A tryptophan on one of the target's helices, flanked by lysines, marks the site studied here. The target is a MmcQ/YjbR family DNA-binding protein from Bacteroidota, possibly a single domain of it, and the binder was an 81-residue miniprotein. All structures and outcomes below were computed, and none was measured in an assay.

Target sequence: MDIEAARTTTLAHFVAEEYDHFGRIAYRIPPKKAGGKPGRTFLTLWPDTGYAVLMLDADLQAGLLDHPSGAFGPHPSKWGAKGATIMLLEKVNVKIFHEAVGIAHAHAKR

Starting binder: MEFKTVEELAEYLDAFFEGEETVKIGQRLEINIKTTTVKIETVDKDIVYVEMYENGKLVHEAFLSPFEADLLLEVLKKLEQ

A model of the two together, with the target as the first chain:
């Protein structure tokens, strides 16, 4: 799937707030009440490269790395091993995308 | 705590996210670069809360994981140059 399909799917299926994080399209848990602090970010989309990054912990990441799609890997930055996880959008359909983003969304609500 | 350079701030945040005991949760950090002010609070072992002000006006706020904090630090390094 592409970036626009990822944006549409995220906003259609998850209670989320879209915001810009220095050129990345980011999704966070909305404030619990109007004027409150926003919640944690669970997903970023990278328009220039066409991938997504899921904000997970190491245990949740490990559960995705063996996914038969081959779409998931730790981000190459030094924090990838702590749970920042690349999802290659070209290797996922809407079902896989929704399931993976659901893991990150539930993790952000903790 | 006020930082003079982005490199000093980056070293402090790296120590925090790596779990060094000399860096505590609940610390308030600040850096000023030209007209930009960034205020950071360490809120959990893997999360900071950030407010960014431009000419005194709030323009960005977020809870950041270590990955997202690195993205912010890259922006600040460019502003500093």

In the starting model, the binder's two helices met that tryptophan, W79. Its second helix and fourth strand lay against the target's Y19, H21 and F22, and its sheet reached the target loop running from K37 to T41.

## Round 1: E68R and D70P

In the binder's second helix, E68 hydrogen-bonded to the target's H21 and T41 and lay against M55, while D70 hydrogen-bonded to the target's W79. With both replacements, the complex was predicted to form far less readily, and the starting design stayed.

No reliable binding arrangement emerged. Charge reversal at a closely surrounded position and a proline inside a helix were both plausible causes.

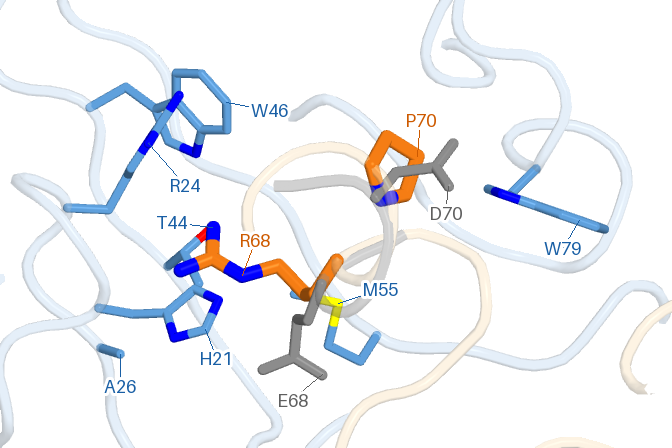
E68R and D70P laid onto the earlier pose near target H21, M55 and W79, with old side chains gray, new ones orange and target residues blue. These views use one predicted model apiece and draw its polar contacts as dashes; some don't hold up in repeat predictions, and the text doesn't count them.

## Round 2: F17Y and I47V

The binder's F17, in its first helix, rested on the target's W79 and made a backbone hydrogen bond to K82. I47, in its third strand, leaned on the target's R40. The pair was expected to leave binding about as it was, and was not kept.

Y17 still covered W79 without the K82 bond, V47 only grazed R40, and the binder's F67 picked up W79. Keeping an aromatic ring probably limited the disturbance.

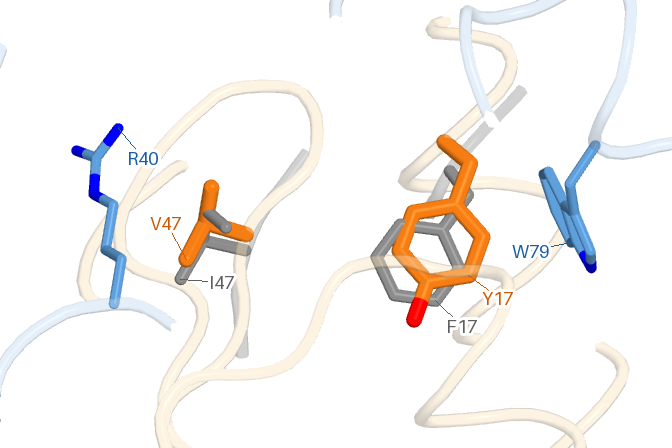
F17Y and I47V beside target R40 and W79.

## Round 3: I47P and P66I

The binder's I47 lay against the target's R40, and P66, at the start of the second helix, against W79, with a backbone hydrogen bond. For this pair, predicted binding was far lower, and it was dropped.

The complex could not be placed with confidence. Proline may have disrupted the strand, or branched isoleucine may have suited the helix start poorly.

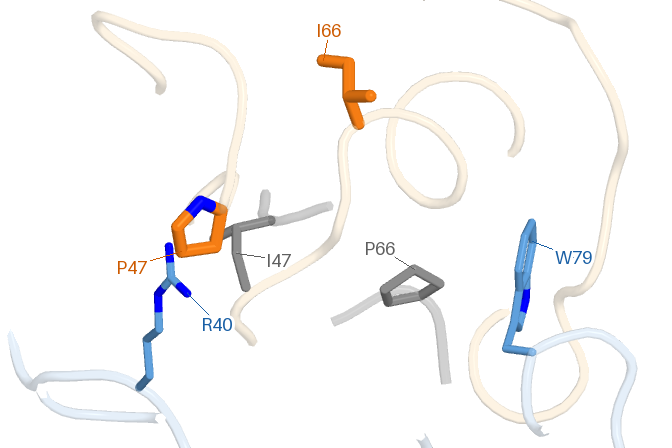
I47P and P66I laid onto the earlier pose near target R40 and W79.

## Round 4: D14N and F17W

In the binder's first helix, D14 formed a salt bridge with the target's K78, and F17 touched W79 and K82. When both replacements were introduced, the model showed looser binding, so neither was retained.

N14 held K78 by a neutral hydrogen bond, and W17 stayed on W79 without bonding to K82. Losing the charge pair may have mattered, though the larger ring could share the blame.

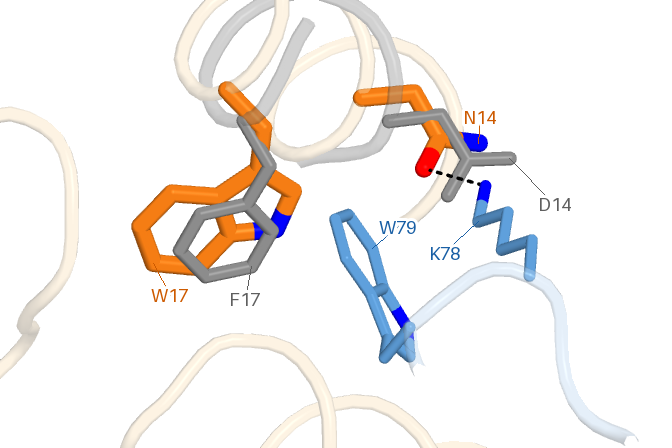
D14N and F17W beside target K78 and W79.

## Round 5: A62D and D70S

The binder's A62, in the fourth strand, brushed the target's Y19 and R28, while D70 bonded to W79. The mutant's predicted binding was greatly diminished, and it was set aside.

No trustworthy complex remained to inspect. Aspartate may have been costly to bury in alanine's small space, or serine too short to reach W79.

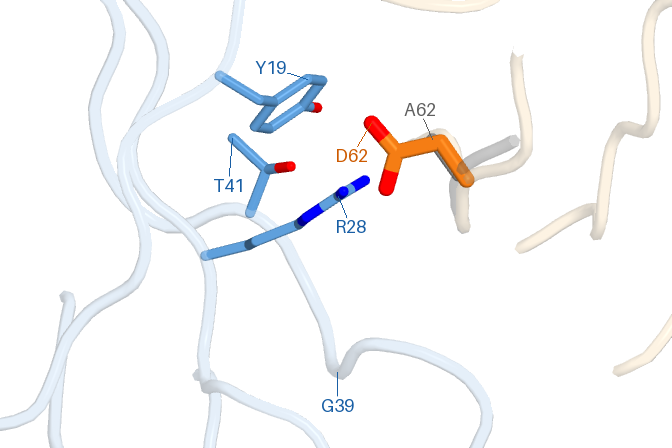
A62D laid onto the earlier pose among target Y19, R28, G39 and T41.

## Round 6: E61Q and E68R

The binder's E61, in the fourth strand, made a backbone hydrogen bond to the target's R28 and touched P38. E68 sat among the target's H21, T41 and M55. After both changes, the complex was predicted to form much less readily, leaving the starting design in place.

The model gave no dependable arrangement. Arginine at 68 was shared with round 1, suggesting that its length or positive charge fitted badly.

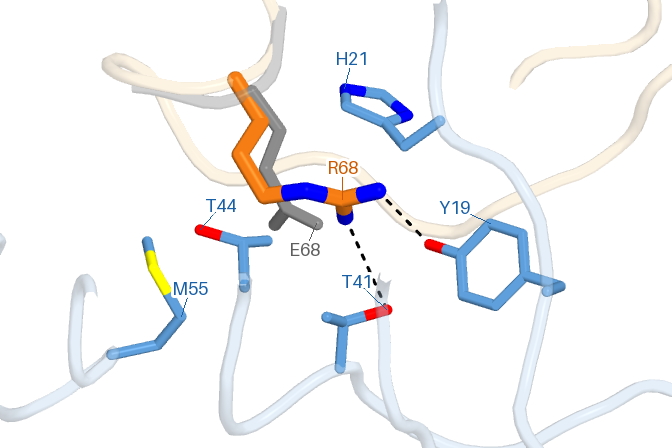
E68R among target Y19, H21, T41 and M55.

## Round 7: D44E, H60F, F67L and L71I

On the binder's sheet, D44 paired with the target's R40, and H60 lay on Y19 and F22 while hydrogen-bonding to H21. In the second helix, F67 touched the target's W46, V53, M55, H75 and A84, and L71 touched H21, R24 and W46. The four replacements were expected to improve binding greatly, and this became the best design so far.

E44 and I71 kept their predecessors' partners, F60 lay across Y19, H21 and F22, and L67 retained only H75 and A84. The binder's E68 lost its bond to T41. Phenylalanine plausibly suited the aromatic patch and leucine may have eased crowding, but no single change could be credited.

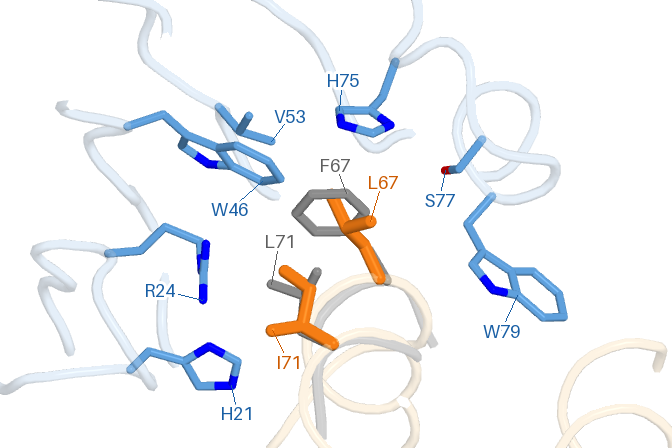
F67L and L71I among target H21, R24, W46, H75 and W79.

## Round 8: P66I and I71V

The binder's P66 rested on the target's W79, and I71 on H21, R24 and W46. For these replacements, computed binding was much lower, and both were discarded.

I66 touched W79 and K82, V71 no longer reached R24, and the binder's F63 lost K37. Valine may have underfilled its space, and isoleucine at 66 was again suspect, as in round 3.

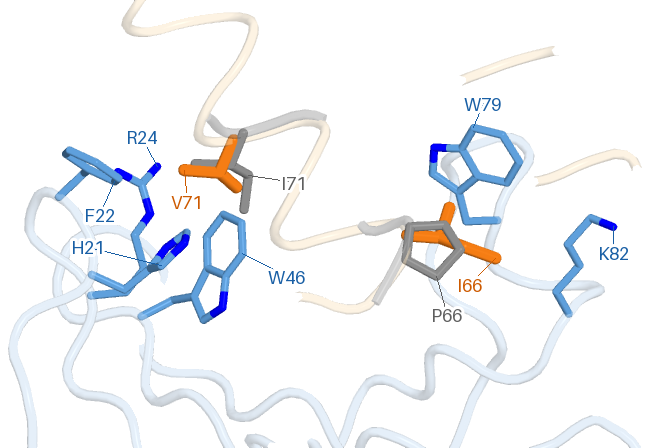
P66I and I71V near target H21, R24, W46, W79 and K82.

## Round 9: F63S and S65N

The binder's F63, in the fourth strand, lay against the target's K37, P38 and R40, and S65, in the following loop, skimmed M55. Introducing both gave tighter predicted binding, and they were carried forward.

S63 hydrogen-bonded to the backbone of P38, and N65 settled against M55. New salt bridges joined the binder's E41 to K37 and its D46 to R40 and R110, although some contacts with W79, K82 and A84 disappeared. Removing the ring perhaps let the basic loop approach these acidic residues.

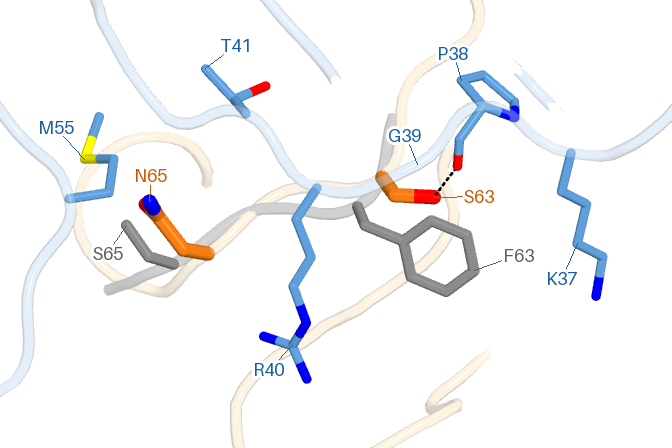
F63S and S65N beside target K37, P38, R40 and M55.

## Round 10: F17L and Y49Q

The binder's F17 covered the target's W79, and Y49, in the third strand, touched K37 and P38. Predicted binding was roughly preserved in the mutant, which was not adopted.

L17 still met W79, while Q49 kept only K37. Polar contacts elsewhere were both gained and lost, perhaps offsetting each other. Neither ring appeared essential.

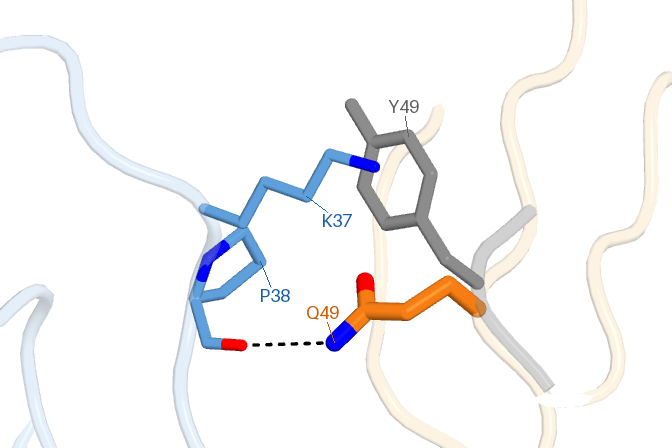
Y49Q beside target K37 and P38.

## Round 11: I47L and P66G

The binder's I47 lay on the target's R40, and P66 on W79. With these replacements, the complex was predicted to form more readily, giving a new best design so far.

L47 stayed on R40, G66 hardly reached W79, and the binder's E18 lost a salt bridge to K78. These contacts did not explain the gain, though glycine may have let the helix settle differently.

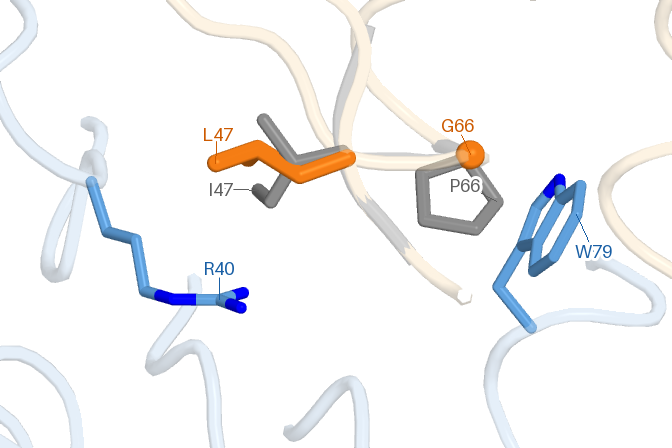
I47L and P66G beside target R40 and W79.

## Round 12: E18S and E61Q

The binder's E18, in the first helix, paired with the target's K82, and E61 met R28 and P38. The replacements were expected to leave binding essentially unchanged, and were not kept.

S18 had no lasting partner, so that salt bridge seemed dispensable. Q61 lost P38 but kept the R28 bond, which used the backbone. This tolerance pointed further toward E68R as the trouble in round 6.

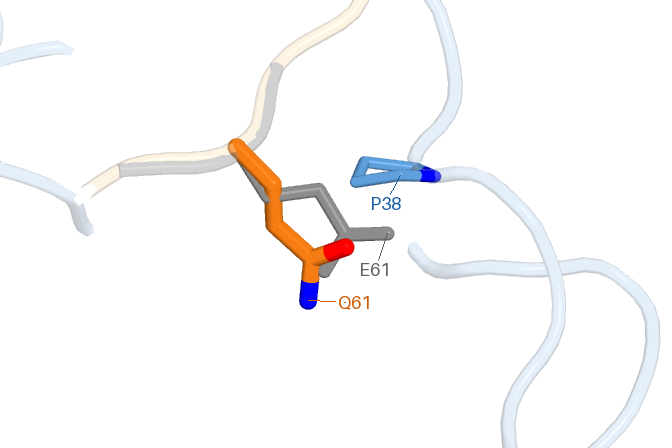
E61Q beside target P38.

## Round 13: E44D and G66R

The binder's E44 formed a salt bridge with the target's R40, and G66 lay just within reach of W79. For this pair, modelled binding was lower, so the best design so far stood.

D44 kept the bridge. R66 lay on W79 and K82, bringing positive charges together, and the binder's E68 lost its bonds to Y19 and T41. Repulsion or crowding at 66 seemed the likelier cause.

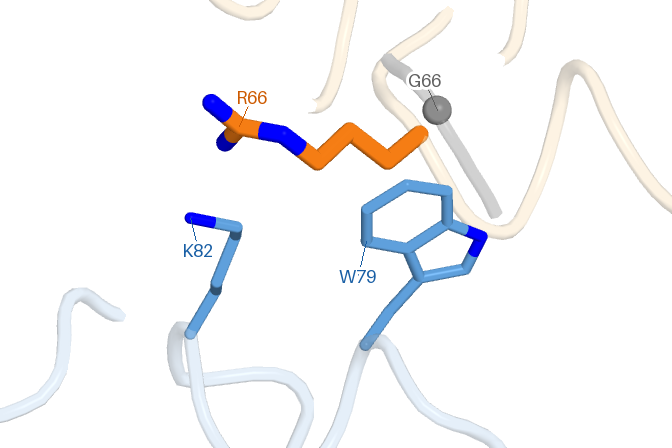
G66R beside target W79 and K82.

## Round 14: L67K and I71R

In the binder's second helix, L67 touched the target's H75 and W79, and I71 touched H21, R24 and W46. With both introduced, predicted binding was far looser, and the variant was rejected.

No convincing complex was found. The changes probably forced charges into a largely nonpolar contact, with arginine near the target's own R24.

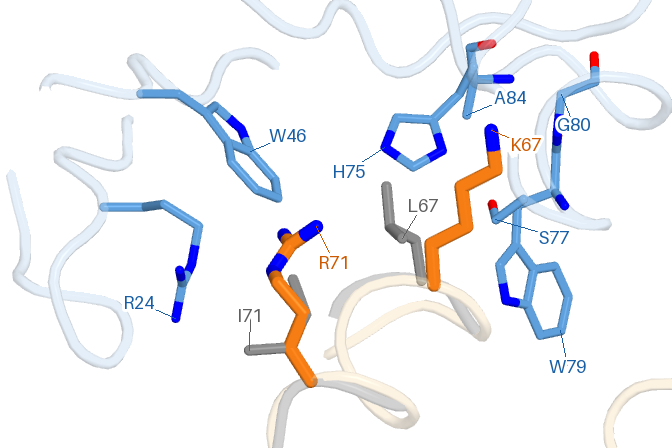
L67K and I71R laid onto the earlier pose near target R24, W46, H75 and W79.

## Round 15: L47Q and E68S

The binder's L47 leaned on the target's R40, while E68 hydrogen-bonded to Y19, T41 and H21 and touched M55. The mutant's computed binding was about the same, and it was not carried forward.

Q47 stayed on R40. S68 kept only H21, including the backbone bond, and the binder's S63 lost its bond to P38. Glutamate thus seemed optional at 68, so arginine had probably done more than remove hydrogen bonds.

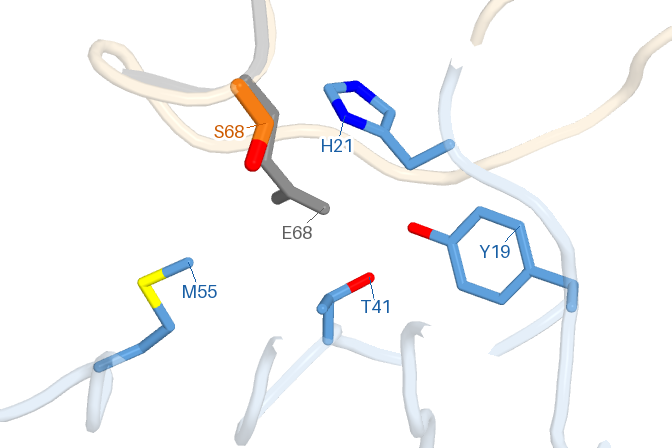
E68S among target Y19, H21, T41 and M55.

## Round 16: F60T and G66R

The binder's F60 spanned the target's Y19, H21 and F22, and G66 grazed W79. After both replacements, the complex was predicted to form far less readily, and neither was kept.

T60 made no persistent contact, R66 again met W79 and K82, and the binder's D46 lost R40. The drop exceeded that of round 13, which shared G66R, suggesting that uncovering the aromatic patch was costly.

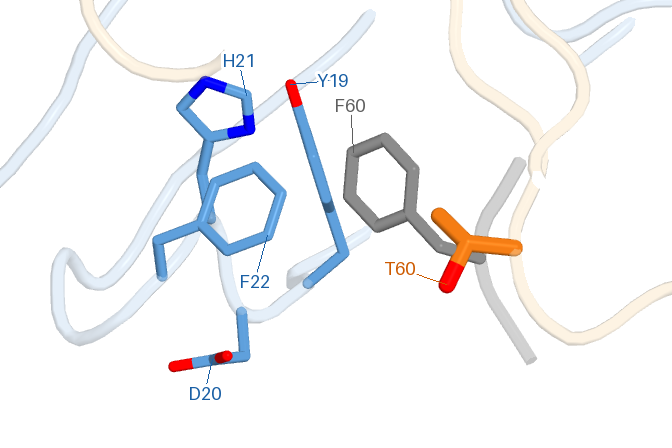
F60T beside target Y19, D20, H21 and F22.

## Round 17: D46Y and E61Q

The binder's D46, in a loop, bridged the target's R40 and R110, while E61 met R28 and P38. The pair was expected to weaken binding, and was dropped.

Y46 only brushed R40, and Q61 kept the backbone bond. Since E61Q had been tolerated in round 12, the lost salt bridges were the probable cause.

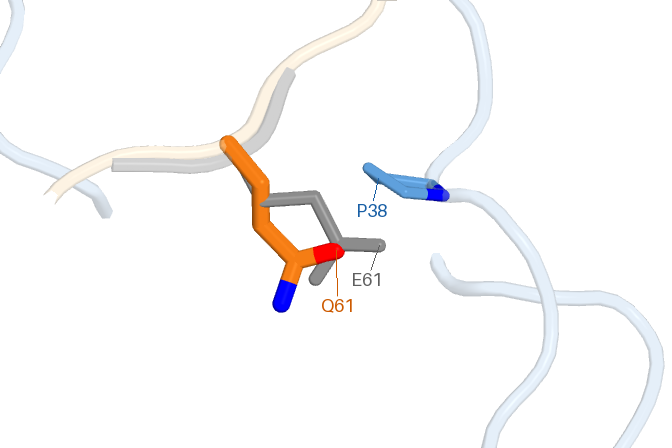
E61Q beside target P38.

## What the target wants from a binder

The best design overall came from round 11 and carried D44E, I47L, H60F, F63S, S65N, P66G, F67L and L71I. It was predicted to bind far better than the start, with a confidently modelled interface.

Final binder: MEFKTVEELAEYLDAFFEGEETVKIGQRLEINIKTTTVKIETVEKDLVYVEMYENGKLVFEASLNGLEADILLEVLKKLEQ

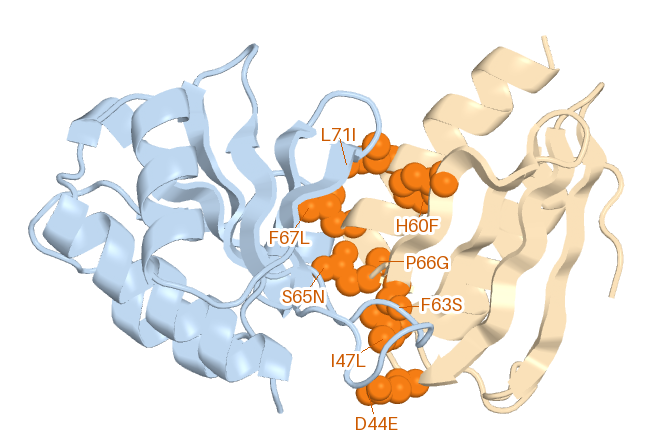
The final complex, with the target pale blue, the binder pale orange and side chains differing from the start as orange spheres.

The predictions favored a nonpolar center: phenylalanine at binder position 60 over the target's Y19, H21 and F22, leucine at 67 against H75 and W79, and isoleucine at 71 against H21, R24 and W46. Around it, they favored acidic binder residues facing the target's basic ones, especially D46 toward R40 and R110, along with E41, E44 and probably D14. Small residues suited binder positions 63 and 66, and every leading design kept A62 and the D70 bond to W79. Binder positions 17, 18, 49 and 61 tolerated some change, and 68 accepted serine.

The predictions disfavored variants with positive charge at binder positions 66, 67, 68 or 71, isoleucine at 66, threonine at 60, aspartate at 62, or proline at 47 or 70. Because replacements always came in groups, each preference remains an inference.